Editing a minibinder against a DUF7344 domain

The target is a DUF7344 domain-containing protein from Halobacteriales.

Target sequence: MDLDEVLRAISNRERRFALYYLRERGSSSVERLADVVGTWLAVEDGTAPVDVEERDRLFRALRETHLPELSELGLVDYDPGAGDVSLVPPCGVVDPLLETTAALEQARRVPPSAEAAAARNDDAL

Starting binder sequence: NASFWFLTMRVLADAFSYEVLRKLTEEEILKREEEVVERLREMAREMGIPEEEVEREIRAFPNYIRKYLERKQ

Every structure and binding outcome described here is computed rather than measured.

The first design puts alanine in place of the binder's Ser17, a loop residue that hydrogen-bonds to the target's Asp35. Relative to the template (the best design so far, here the starting binder), the predicted effect on binding is severely detrimental. No reliable complex emerges. Alanine lacks the hydroxyl, which suggests that this hydrogen bond helps fix the binder in position.

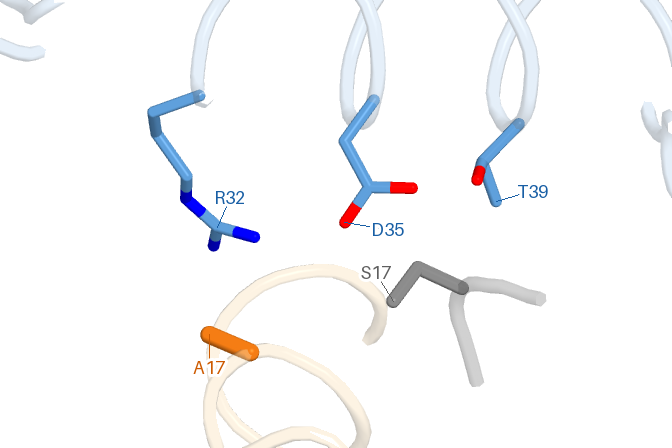
Alanine in place of Ser17, laid onto the template's pose near target Arg32, Asp35 and Thr39, with the old side chain gray, the new one orange and target residues blue. Dashes in these pictures mark polar contacts in a single prediction; the discussion ignores those that don't recur across predictions.

The next design has isoleucine in place of the binder's Leu40, which lies in the third helix without lasting target contact. Modelled in complex, the variant seems no different as a binder, and the template stands. Isoleucine also stays clear of the target, so this conservative exchange probably matters little.

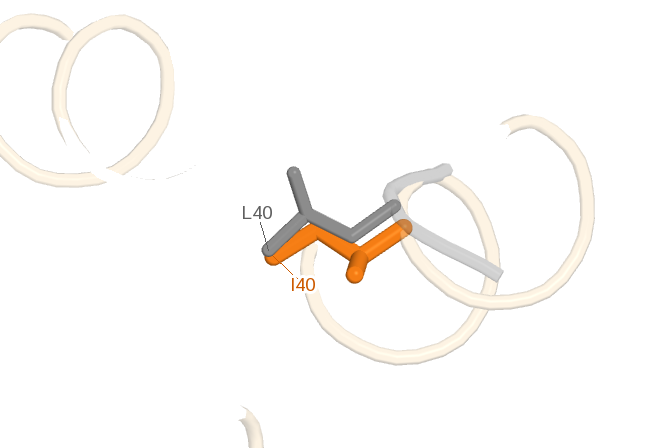
Isoleucine in place of Leu40, with no target residue close enough to show.

In the binder's first helix, arginine is tried in place of Leu7, which grazes the target's Glu24. Predicted affinity is conserved, and the edit is not kept. Arginine only brushes Glu24 and forms no salt bridge, so the position appears peripheral.

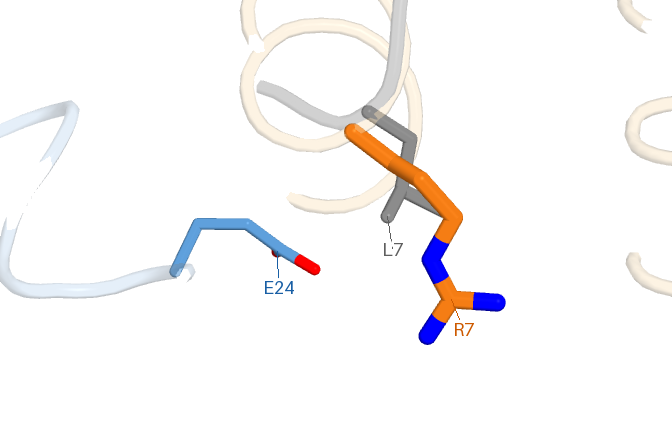
Arginine in place of Leu7, beside target Glu24.

Another design carries glutamine in place of the binder's terminal Asn1, which lightly touches the target's Gln106. Computationally, it binds comparably to the template, which is retained. Glutamine finds no stable partner, and the original contact is presumably too slight to be missed.

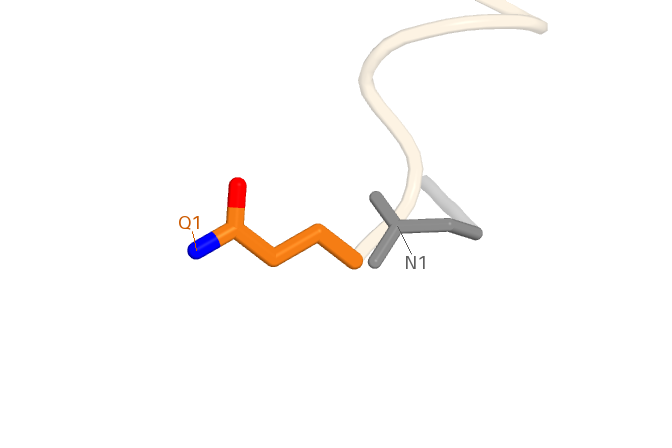
Glutamine in place of Asn1, with no target residue within range.

Glutamate then goes in place of Ala13, a first-helix binder residue resting on the target's Val36. In prediction, the mutant looks like a step backward. Its placement on the target becomes uncertain, probably because a long, charged side chain fits poorly where a methyl group meets a nonpolar surface.

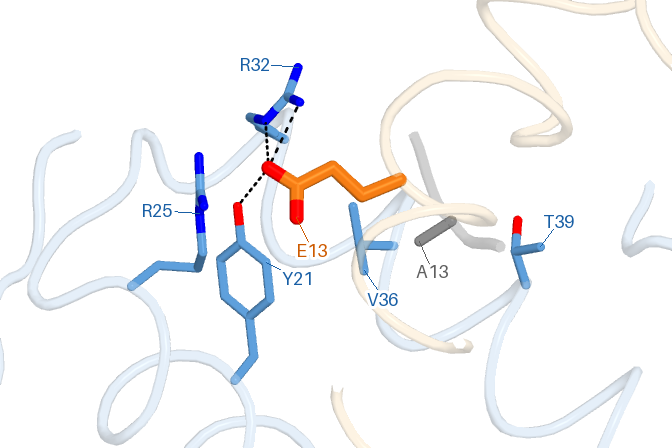
Glutamate in place of Ala13, among target Tyr21, Arg25, Arg32, Val36 and Thr39.

In the binder's second helix, methionine is put in place of Glu19, which lies against the target's Asp35. The computed effect on binding is strongly unfavorable, and no dependable pose is found. Removing an acid beside another acid might seem helpful, but the target's Arg55 is also near, and methionine may forfeit an attraction to it.

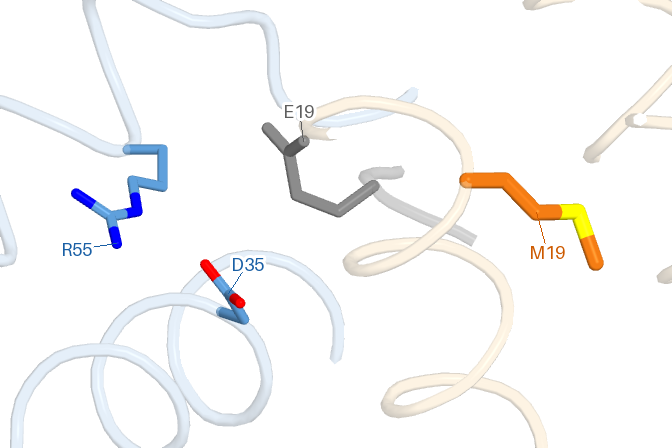
Methionine in place of Glu19, near target Asp35 and Arg55.

The following design has isoleucine in place of Tyr68, which extends from the binder's fourth helix onto the target's Pro49. The modelled variant is seemingly a weaker binder. Isoleucine still reaches Pro49, while the binder's Glu57 loses its hydrogen bond to the target's Gln106. That bond also disappears in neutral designs, so the likelier cause is that a flat aromatic ring covers proline better than a branched chain does.

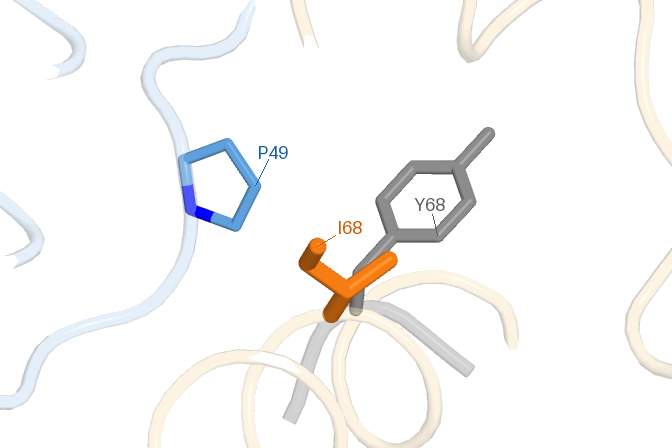
Isoleucine in place of Tyr68, against target Pro49.

One turn earlier, lysine goes in place of the binder's Tyr64, which contacts the target's Thr39, Ala42, Val43 and Pro49. Predicted affinity is compromised, and the binder has no well-defined pose. A flexible, charged chain is probably a poor substitute for a broad ring on this largely nonpolar patch.

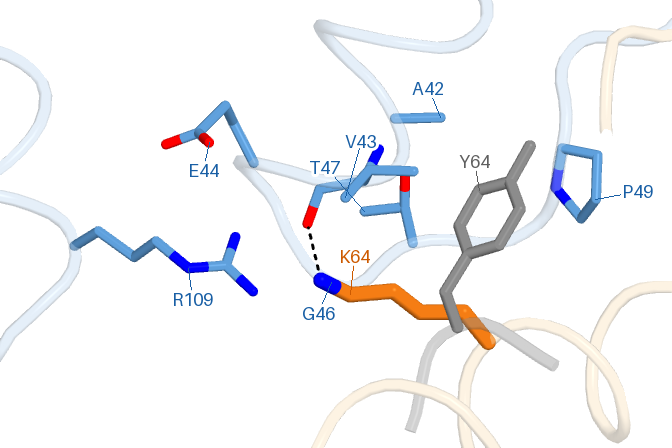
Lysine in place of Tyr64, with nearby target residues including Ala42, Val43 and Pro49.

Aspartate is next placed in the binder's first helix in place of Leu12, which just reaches the target's Thr39 and Val43. Computationally, this design binds less favorably than the template. No trustworthy complex results. Even a light contact may shelter a side chain from water, making a carboxylate costly, and aspartate is also a poor helix former.

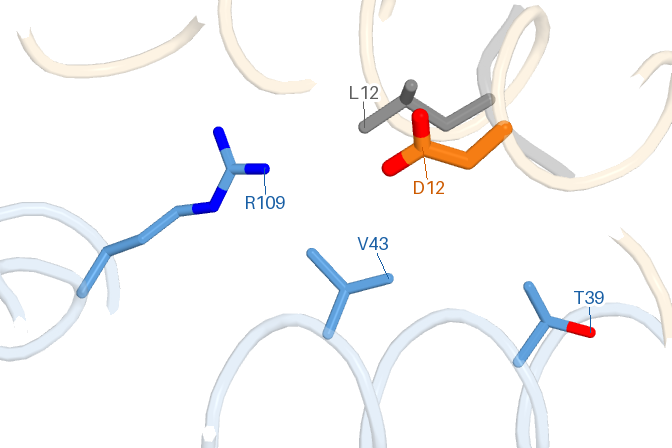
Aspartate in place of Leu12, near target Thr39, Val43 and Arg109.

A further design has lysine in place of Arg59, a fourth-helix binder residue lying against the target's Pro112. The mutant looks like an improvement in prediction and becomes the template. Lysine makes no lasting target contact, but the backbones of binder Asn1 and Ala2 now hydrogen-bond to target Gln106, and binder Ser17 settles against target Asp35. The benefit may come from a small shift in seating, though the local contacts do not explain it.

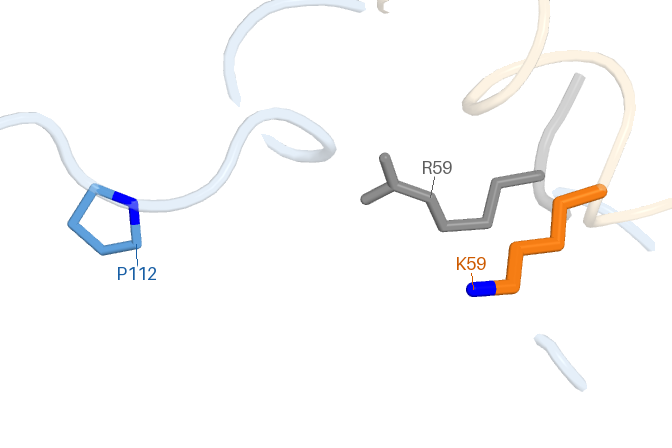
Lysine in place of Arg59, near target Pro112.

On this template, arginine goes in place of Met9, which sits in the binder's first helix against the target's Trp40. The predicted effect on binding is detrimental. Arginine keeps that contact and adds a backbone hydrogen bond to Trp40 and a salt bridge with target Glu44. However, binder Trp5 loses its packing on Trp40, and the N-terminal bonds to target Gln106 vanish. The new charge pair apparently does not repay the disturbance around the aromatic ring.

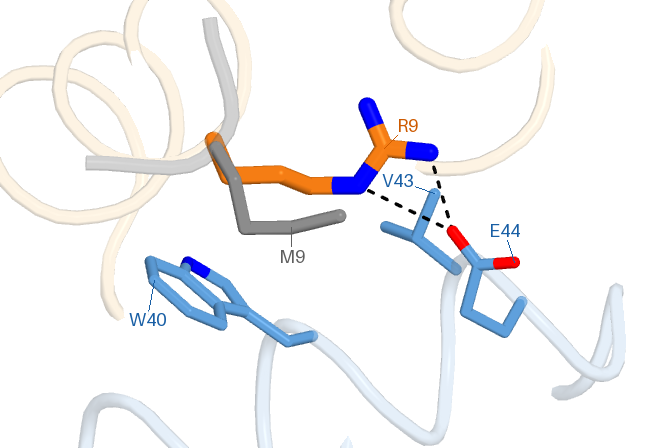
Arginine in place of Met9, beside target Trp40, Val43 and Glu44.

The next design puts glutamate in place of the binder's Asp14, a first-helix residue that hydrogen-bonds to the target's Tyr21 and forms salt bridges with its Arg25 and Arg32. The modelled variant is seemingly a stronger binder and is carried forward. Glutamate retains the bonds to Tyr21 and Arg25 and gains packing on Tyr21 and target Val36, although the Arg32 contacts and the N-terminal bonds to target Gln106 drop out of this model. The extra methylene probably adds nonpolar contact while keeping the charge that suits this basic patch.

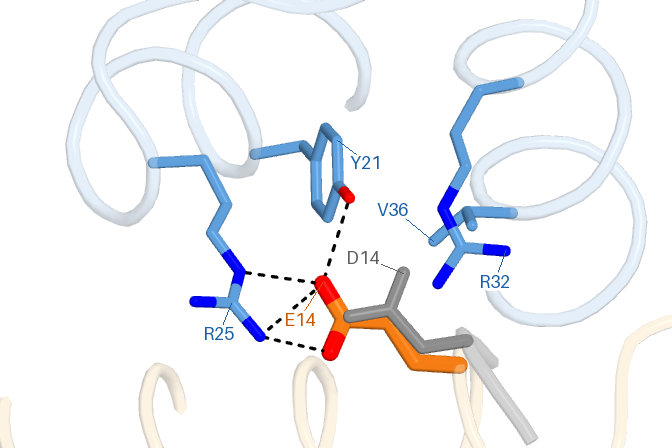
Glutamate in place of Asp14, among target Tyr21, Arg25, Arg32 and Val36.

Valine is then introduced in place of the binder's Phe6, whose ring reaches from the first helix to the target's Tyr20, Glu24, Trp40 and Ala102. Predicted affinity improves, and this design becomes the template. Valine touches only Glu24, but binder Ala2 now packs against target Ala102 and Ala103 and regains its backbone bond to Gln106. The smaller side chain plausibly lets the start of the helix lie closer to the target.

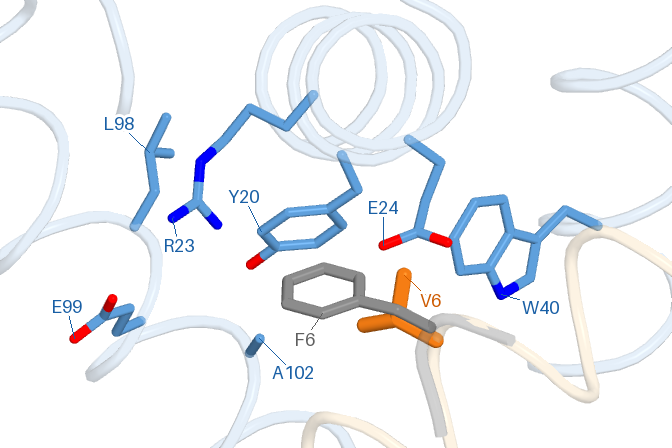
Valine in place of Phe6, with surrounding target residues including Tyr20, Glu24, Trp40 and Ala102.

In the binder's second helix, phenylalanine goes in place of Leu21, which has no persistent target contact. Computationally, this design binds far less favorably than the template. Phenylalanine does not engage the target either, so the interface contacts offer no explanation. The larger ring may disturb the binder's own packing.

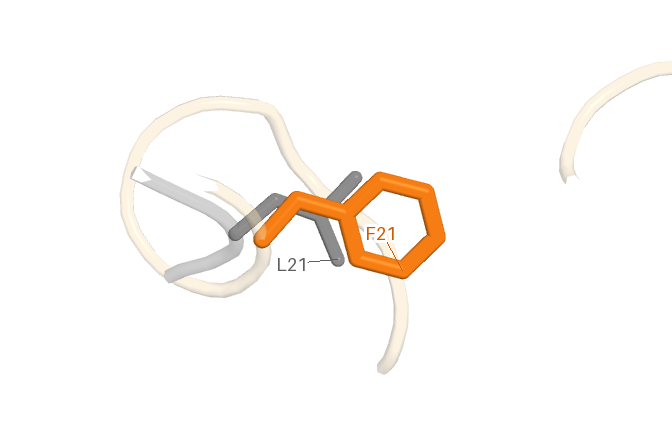
Phenylalanine in place of Leu21, with no target residue close enough to show.

Alanine is tried in place of the binder's Ser17 on the current template, where the serine both hydrogen-bonds to and packs against the target's Asp35. In prediction, the mutant looks like a large step backward. Again no credible pose is obtained, suggesting that the accumulated edits have not relieved the dependence on this hydroxyl.

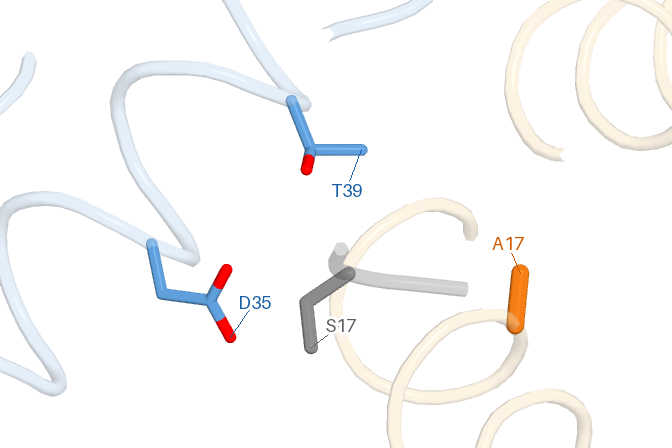
Alanine in place of Ser17, laid onto the template's pose near target Asp35 and Thr39.

Another design has glycine in place of Lys23, a second-helix binder residue with no sustained target contact. The predicted effect on binding is neutral, and the template is unchanged. Glycine likewise touches nothing on the target. It often weakens helices, but appears tolerable here.

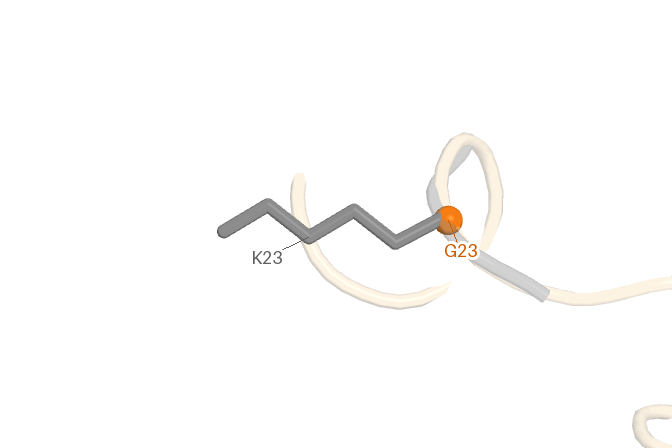
Glycine in place of Lys23, with no target residue within range.

Asparagine is put in place of the binder's Val6, which rests against the target's Glu24. The modelled variant is seemingly a much weaker binder. Asparagine still touches Glu24, but binder Met9 and Glu14 lose packing on target Glu44 and Val36, respectively, and binder Tyr64 loses a hydrogen bond to the backbone of target Val50. Since both phenylalanine and valine fare better, the site probably needs a nonpolar side chain, preferably a compact one.

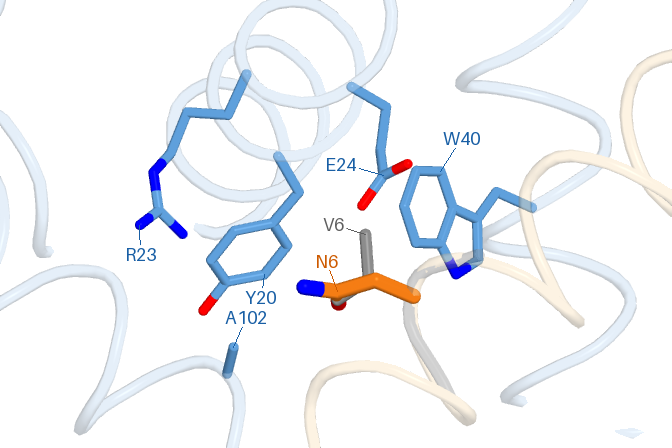
Asparagine in place of Val6, near target Tyr20, Arg23, Glu24, Trp40 and Ala102.

Isoleucine then goes in place of Tyr18, a second-helix binder residue that packs against the target's Val50, Asp51 and Val52 and bonds through its backbone to Asp35. Predicted affinity is compromised. Isoleucine only skims the target, and the backbone bonds from binder positions 18 and 19 to Asp35 are both lost. The ring's reach onto the target loop probably steadies this end of the helix.

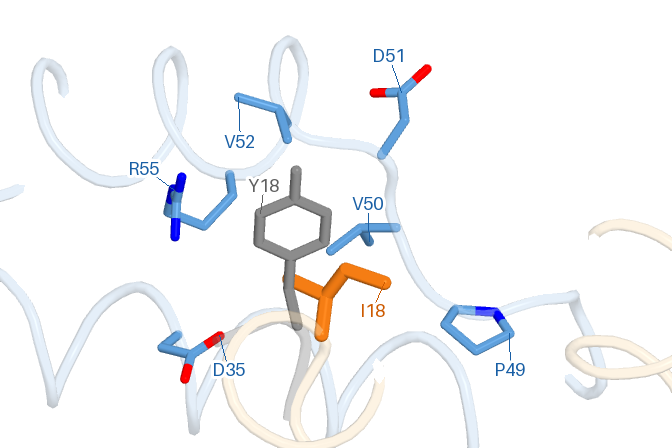
Isoleucine in place of Tyr18, with nearby target residues including Asp35, Val50, Asp51 and Val52.

The best design overall carries valine in place of Phe6, glutamate in place of Asp14 and lysine in place of Arg59. It is predicted to bind far better than the starting binder, with a confidently modelled interface.

Final binder sequence: NASFWVLTMRVLAEAFSYEVLRKLTEEEILKREEEVVERLREMAREMGIPEEEVEREIKAFPNYIRKYLERKQ

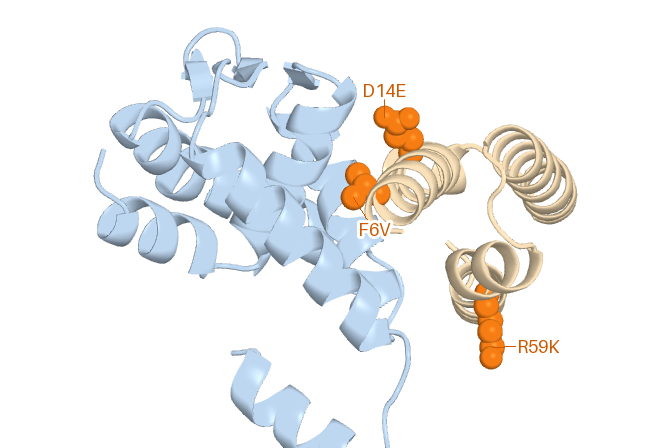
The final complex, with the target pale blue, the binder pale orange and the side chains that differ from the start as orange spheres.

The predictions favor a binder whose first helix presents nonpolar side chains around the target's Trp40 and Val36: a compact valine at position 6, methionine at 9, leucine at 12 and alanine at 13. Binder Trp5 packs broadly among target Phe17, Tyr20 and Trp40, although no edit tests it. At position 14, glutamate is preferred to aspartate, and in the final model it reaches target Tyr21, Arg25 and Arg32.

Around the target's Asp35, the models favor the hydroxyl of binder Ser17 and backbone bonds from binder Tyr18 and Glu19, with Glu19 also pairing with target Arg55. The target loop from Pro49 to Val52 appears best served by aromatic rings at binder positions 18, 64 and 68. Lysine is favored over arginine at 59, for reasons that remain unclear, while positions 1, 7, 23 and 40 tolerate the edits tried.

The predictions argue against charges at binder positions 9, 12, 13 and 64, a polar side chain at 6, extra bulk at 21, and loss of the polar groups at 17 and 19.